# Reading an antibody interface with MSS4

The target is a homolog of the guanine nucleotide exchange factor MSS4 from Mandibulata. The site combines strands, a little helix and several loops, offering both hydrophobic and acidic surfaces.

Target sequence: MDINNTSIPESDNDEGLIKNGRNALIVRCQRCQSSIIRPGKAVYVLKQHFLPYMKPKTDSNDPAGGEVIPKFWQVDDIYEFENVGFSNTVGSTKYLTCADCEIGPIGIHDTSSKISYVALDRVKYQ

Starting antibody Fv: VH: QVQLVQSGAEVKKPGASVKVSCKASGYDFTFNIFHWVRQAPGQGLEWMGRIIANTGITKYAPRLQDRVTMTRDTSTSTVYMELSSLRSEDTAVYYCARQNKLSLEFELYWGQGTTVTVSS VL: DVVMTQSPLSLPVTLGQPASISCKSSQLIVWFGLFSQLNWFQQRPGQSPRRLIYENSNRASGVPDRFSGSGSGTDFTLKISRVEAEDVGVYYCMQRFDFPRTFGQGTRLEIK

Predicted complex (target, then binder):
Amino acid sequence: MDINNTSIPESDNDEGLIKNGRNALIVRCQRCQSSIIRPGKAVYVLKQHFLPYMKPKTDSNDPAGGEVIPKFWQVDDIYEFENVGFSNTVGSTKYLTCADCEIGPIGIHDTSSKISYVALDRVKYQ
Amino acid sequence: QVQLVQSGAEVKKPGASVKVSCKASGYDFTFNIFHWVRQAPGQGLEWMGRIIANTGITKYAPRLQDRVTMTRDTSTSTVYMELSSLRSEDTAVYYCARQNKLSLEFELYWGQGTTVTVSS
Amino acid sequence: DVVMTQSPLSLPVTLGQPASISCKSSQLIVWFGLFSQLNWFQQRPGQSPRRLIYENSNRASGVPDRFSGSGSGTDFTLKISRVEAEDVGVYYCMQRFDFPRTFGQGTRLEIK
């Protein structure tokens, strides 16, 4: 009996969100469930980015609050997105939002690399 | 390069309905949000609503919500605005305007406008 | 609804002189604490509107640098540093912060 060398499932099975390093499920807006990324279209990455706290547009203009987010869905081509909106630029970065209900930020777009990152914890899955 | 071509002028009686079309040329129709804005003679602009091209999800101005319907046909790259129970105050030029939701700038590209005249 | 109030409604200007148009919102229209959701449009006589300024201060593609937007909170200004004959028309501010989207009443710019 081989009890110590049995192949252990990759991290893909740990949360059910990652399969072969990519999103296993449709990535959806937390508020309106609009589709953002179809299955398999984004790569799971560990990357540190600061994001303002997620809020609807109707919040105050207080700029202070945010957090550093470590886990992202990387999307190399903006045409892979279904329902994403973009803010104006801050430095070399744009913030991502839901195009349908306009809640965000859910991620960032780097204008120099043209690569986008959607925060795992700011979206919903099926 | 985005072109929006709207249907021709309409003359209607009070109580009728009108359906205005807006055909988008371009390769990315489903990445667009289409707004409808009207302008009565000598007056300013009034936002009527918008439709998300790929999902068909709409938002309407509350003032018009019970009379306006917006639809789209992805196979012909066309959006429609239908206004029912027409009144004389609905006489206006009706514009469609396109926003690419993947654009890094918020740009509205406007159609040529469709004149709708409501008279008894 | 967010009410957008423009002043003046009529603005005669001497060719080559500056022009300034005010737009006030009935509430704050700032997104993420960073982005004023205020656009400016120009409508020349007999034409469809075209975009001039988005998010308060950013000129749209092809808009001359004599156009600028400024302001914060609820008070916004469109400036034309040197008015040219082609600038004749009606100028509208619009908020895209909340639904319904709402426009100011328009400011008619004329060469006197």

Every structure and outcome here is a computational prediction, not a measurement. Numbering is sequential along each chain. Antibody residues are labelled heavy or light, and all others belong to the target.

At the start, light CDR1 lies against target Y95, T97 and the S87 to V90 loop, while light CDR3 meets target K57 and E102. The heavy chain reaches target Y79, N83, F86 and D100. Each design is compared with the template, the best design so far.

## Light-chain loops and heavy CDR1 and CDR3

Q: What does light L34Y do in CDR1?

A: The design ranks about level with the template. Leucine only grazes target V90 and Y95, and the larger tyrosine finds no lasting contact, so little is at stake. The mutation is not kept.

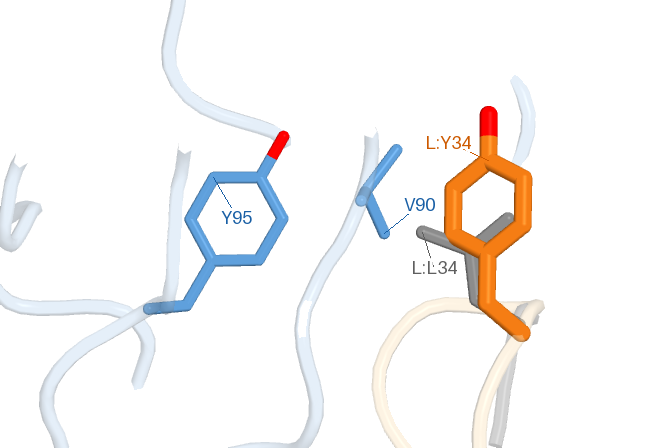
Light L34Y is shown near target V90 and Y95, with the old side chain gray, the new one orange and target residues blue. Each close-up shows one of several predicted models, with close polar atoms joined by dashes; a bond that most other predictions lack is treated as absent in the text.

Q: How does light F97L fare in CDR3?

A: The ranking hardly moves, and phenylalanine stays. Its ring rests against target K57 and T58, whereas leucine reaches only K57. Light W31 gains contact with target S87 and light R96 loses its salt bridge to E102, changes that may offset each other.

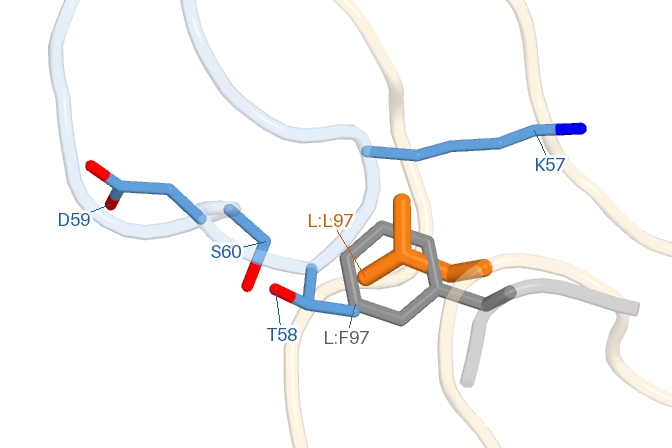
Light F97L appears beside target K57, T58, D59 and S60.

Q: What follows from heavy D28T in CDR1?

A: It ranks about the same and is set aside. Aspartate just brushes Y79 on the target's helix, and threonine has no steady partner. Elsewhere, light N58 loses its hydrogen bond to target N88 at no evident cost.

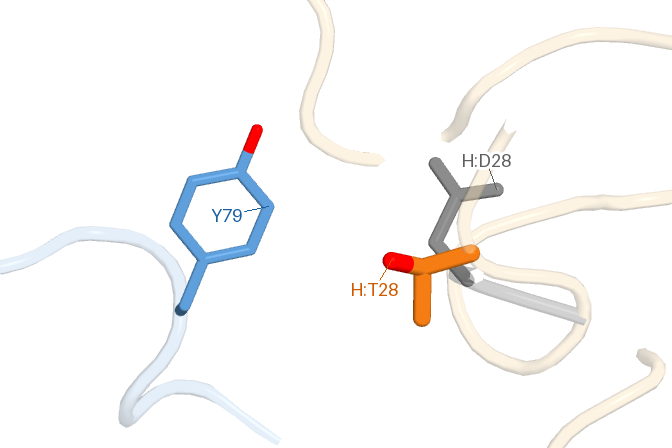
Heavy D28T is drawn with target Y79.

Q: And heavy D28N, at the same position?

A: Again the rank is essentially unchanged, as is the template. Asparagine keeps aspartate's shape without its charge, and the faint contact with target Y79 lapses. This position appears to contribute little.

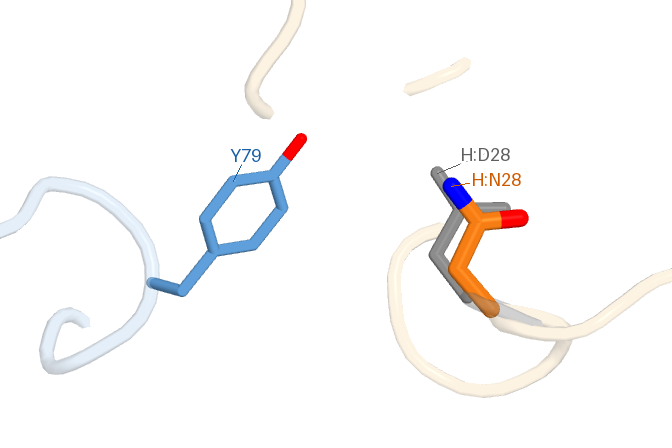
Heavy D28N is shown near target Y79.

Q: What happens with heavy L104I in CDR3?

A: The design roughly ties with the template, which keeps leucine. Leucine lies against target F86 and K94, both on strands. Isoleucine branches closer to the backbone and retains only K94, a loss that seems tolerable.

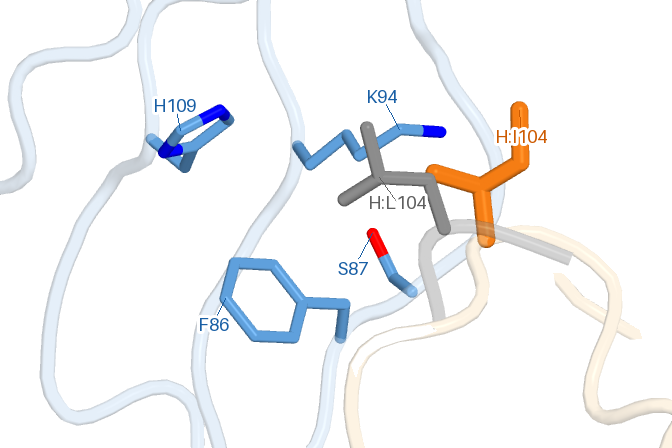
Heavy L104I sits among target F86, S87, K94 and H109.

Q: Where does light F35Y, which adds a hydroxyl in CDR1, place the design?

A: It ranks far lower and is dropped. Phenylalanine nestles against target S87, N88, V90 and Y95, but tyrosine keeps only Y95, and the antibody shifts on the target. Light W31 leaves target K57 and T97, light Q37 loses its hydrogen bond to target K57, and light F32 picks up M54 and K55. In this template, the hydroxyl may be hard to accommodate without disturbing the loop's other contacts.

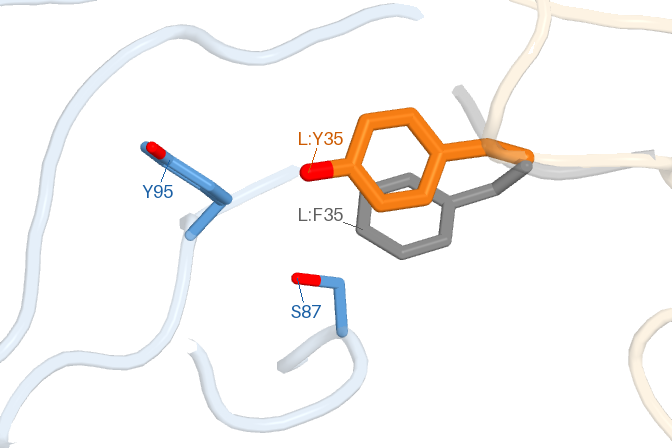
Light F35Y is shown with target S87 and Y95, the old binder overlaid on the new pose.

Q: What is the effect of light N58R in CDR2?

A: There is no real change in rank, so asparagine remains. Arginine preserves the hydrogen bond to target N88 and also leans against that residue. Meanwhile, target K57 trades a hydrogen bond with light Q37 for one with the backbone of light F97.

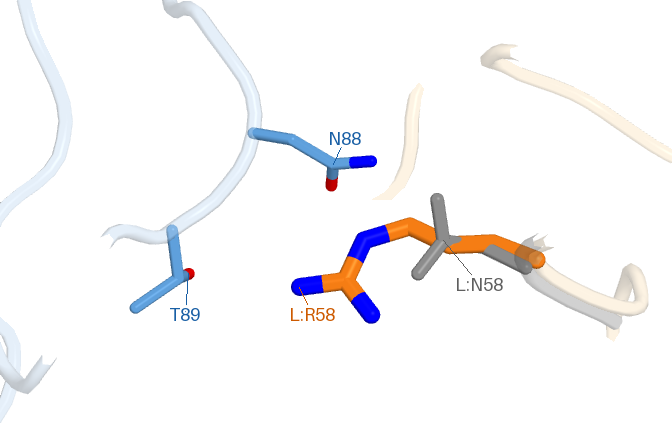
Light N58R appears with target N88 and T89.

## Heavy CDR2 and the target's D100 loop

Q: How does heavy I57K compare with the template?

A: It ranks higher and becomes the new template. Isoleucine hardly reaches target D100, while lysine lies along it, forms a salt bridge with it and hydrogen bonds to S34. A long, positive side chain plausibly suits this polar, acidic patch.

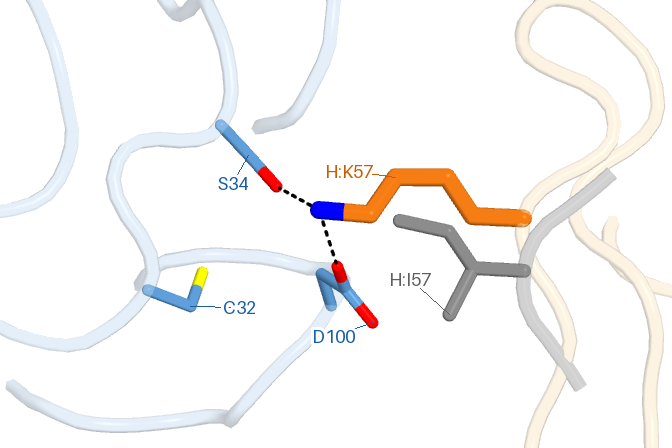
Heavy I57K is drawn with target C32, S34 and D100.

Q: What about a lysine nearby, with heavy I52K?

A: This design ranks lower and is not carried forward. Isoleucine rests against target D100; lysine keeps that contact and adds a salt bridge to it and a hydrogen bond to N83. These gains do not explain the drop, though a long cation may be awkward near heavy R50 and heavy K57.

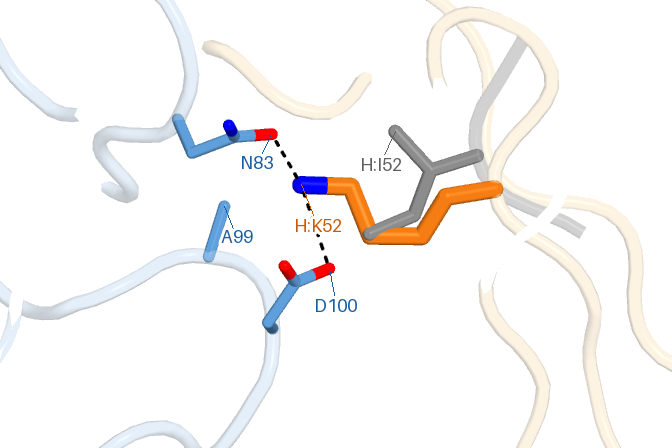
Heavy I52K faces target N83, A99 and D100.

Q: What does heavy I52N do instead?

A: The design ranks higher, and the mutation joins the template. Asparagine stays against target D100 and hydrogen bonds to both it and N83, which isoleucine cannot do. Heavy R50 gains a hydrogen bond to the target's A99 backbone and a salt bridge to E102. Heavy K57 loses its salt bridge to D100 but bonds to the C32 backbone. A short polar side chain seems to let this network settle.

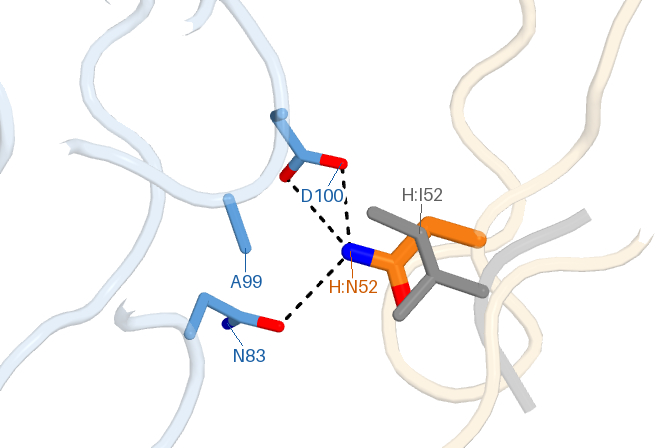
Heavy I52N is shown beside target N83, A99 and D100.

Q: How does an aromatic ring fare there, with heavy N52Y?

A: It ranks lower, so asparagine stays. Tyrosine presses against target A99 and D100 and bonds to the A99 backbone, but gives up asparagine's hydrogen bonds. Heavy R50 and heavy K57 lose their recent gains, although the lysine's salt bridge returns. The ring may be too bulky.

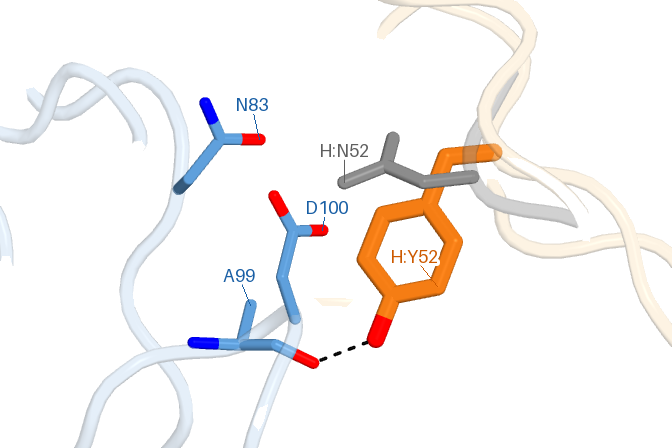
Heavy N52Y appears with target N83, A99 and D100.

Q: What if the amide is lengthened by one carbon, with heavy N52Q?

A: Glutamine ranks lower too and is discarded. It hydrogen bonds to target D100 but misses N83. Heavy R50 loses its salt bridge to E102 and heavy K57 its bond to C32. A new bond from heavy N54 to the E82 backbone and the restored heavy K57 salt bridge apparently do not compensate, suggesting that reach matters alongside chemistry.

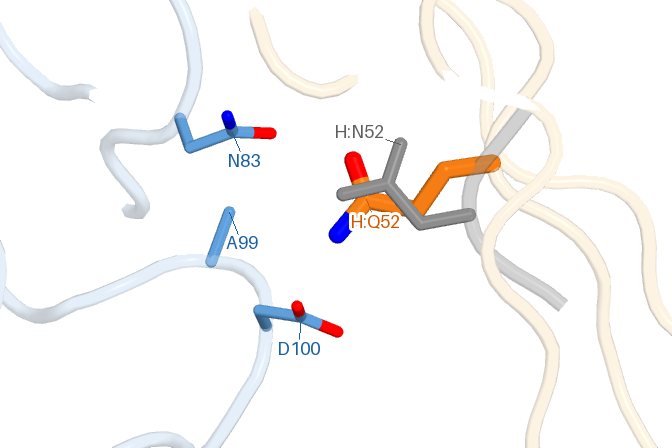
Heavy N52Q is drawn near target N83, A99 and D100.

## Across the interface: light CDR1 and heavy CDR2

Q: What comes of light F32N?

A: The design ranks lower, and the template keeps phenylalanine. That ring spans target Y95 and T97 on a strand and G104 and P105 in a loop. Asparagine touches only target K55, although light W31 gains Y95. The patch probably prefers a broad nonpolar face to a small amide.

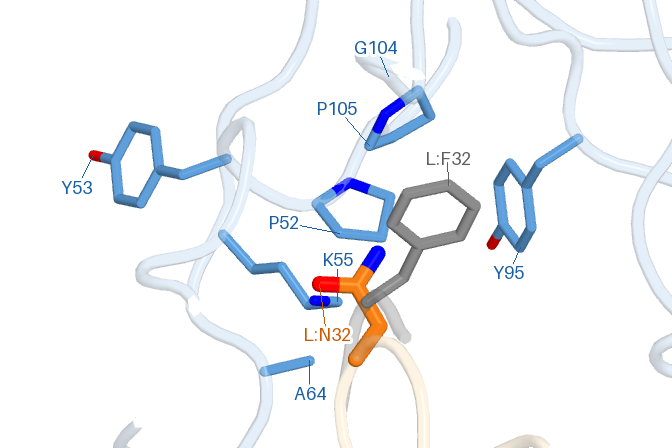
Light F32N is shown with target residues including K55, Y95, G104 and P105.

Q: Where does heavy N52V rank?

A: Lower than the template, which stays as it is. Valine is compact, but its side chain cannot hydrogen bond and merely skims target N83 and D100. Heavy R50 loses its links to A99 and E102, while heavy N54 and heavy K57 make the same gains as with glutamine. Small size alone seems insufficient.

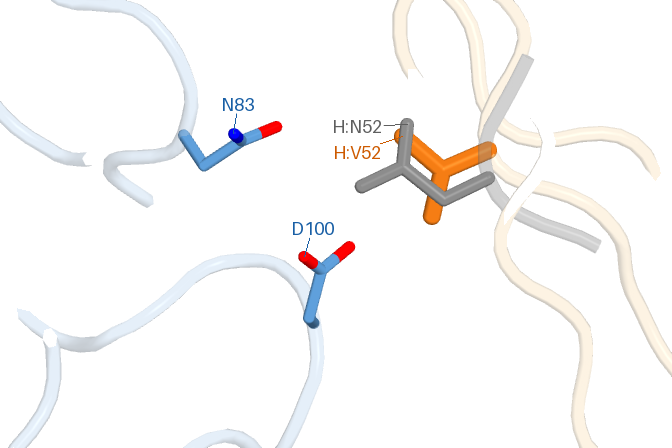
Heavy N52V appears beside target N83 and D100.

Q: What does heavy T55N change?

A: It ranks higher and is carried forward. Threonine and asparagine both hydrogen bond to target D100, and the visible gain is next door, where heavy N54 settles against N83. The loop may fit more closely, but the contacts offer only a partial explanation.

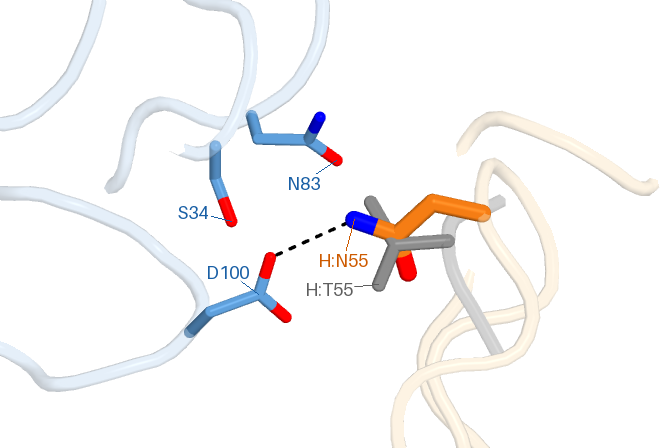
Heavy T55N is drawn with target S34, N83 and D100.

Q: How does light F35Y fare on this template?

A: This time it ranks about the same, and it is not kept. Phenylalanine contacts target S87, N88, V90 and Y95. Tyrosine instead lies against N88 and T89 and hydrogen bonds to the backbone of N88, T89 and V90. Perhaps the altered heavy CDR2 now steadies the pose enough for tyrosine to find partners.

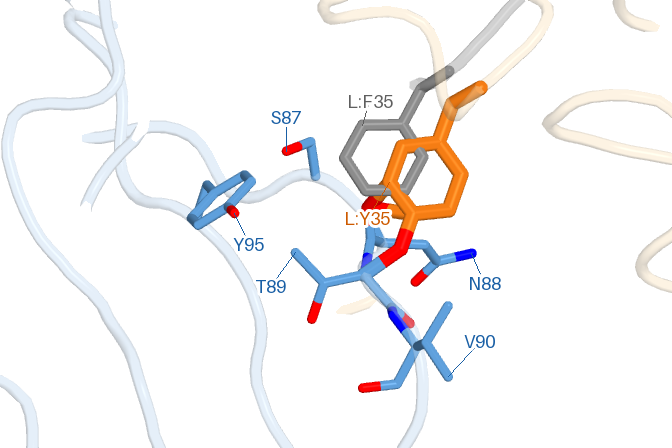
Light F35Y is shown with target S87, N88, T89, V90 and Y95.

## The whole interface

The best design carries heavy I57K, heavy I52N and heavy T55N. It ranks far higher than the start, and its interface is predicted with confidence.

Final sequence: VH: QVQLVQSGAEVKKPGASVKVSCKASGYDFTFNIFHWVRQAPGQGLEWMGRINANNGKTKYAPRLQDRVTMTRDTSTSTVYMELSSLRSEDTAVYYCARQNKLSLEFELYWGQGTTVTVSS VL: DVVMTQSPLSLPVTLGQPASISCKSSQLIVWFGLFSQLNWFQQRPGQSPRRLIYENSNRASGVPDRFSGSGSGTDFTLKISRVEAEDVGVYYCMQRFDFPRTFGQGTRLEIK

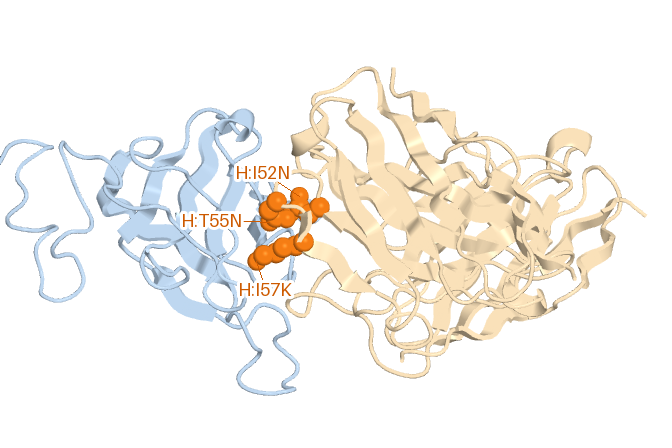
The final complex shows the target in pale blue and the binder in pale orange, with side chains that differ from the start as orange spheres.

The predictions favor a polar network around target N83, D100 and E102. That means lysine at heavy 57 and asparagine at heavy 52 and 55, supported by salt bridges from heavy R50, light R96 and light R101. Heavy 52 appears to need a short side chain that hydrogen bonds to both N83 and D100, so longer, aromatic or purely hydrophobic residues are best avoided there.

They also favor aromatic rings in light CDR1. Light F32 covers target Y95, T97, G104 and P105, where a small amide serves less well. At light 35, phenylalanine is the safer choice, since tyrosine is either neutral or very costly depending on the template. Hydrophobic heavy F31, L102 and L104 complete the modelled interface around target Y79, F86 and K94.

The substitutions tried at heavy 28 and 104 and light 34, 58 and 97 make little difference. Across these designs, predicted binding seems to depend more on how a side chain fits among its neighbors than on simply adding contacts.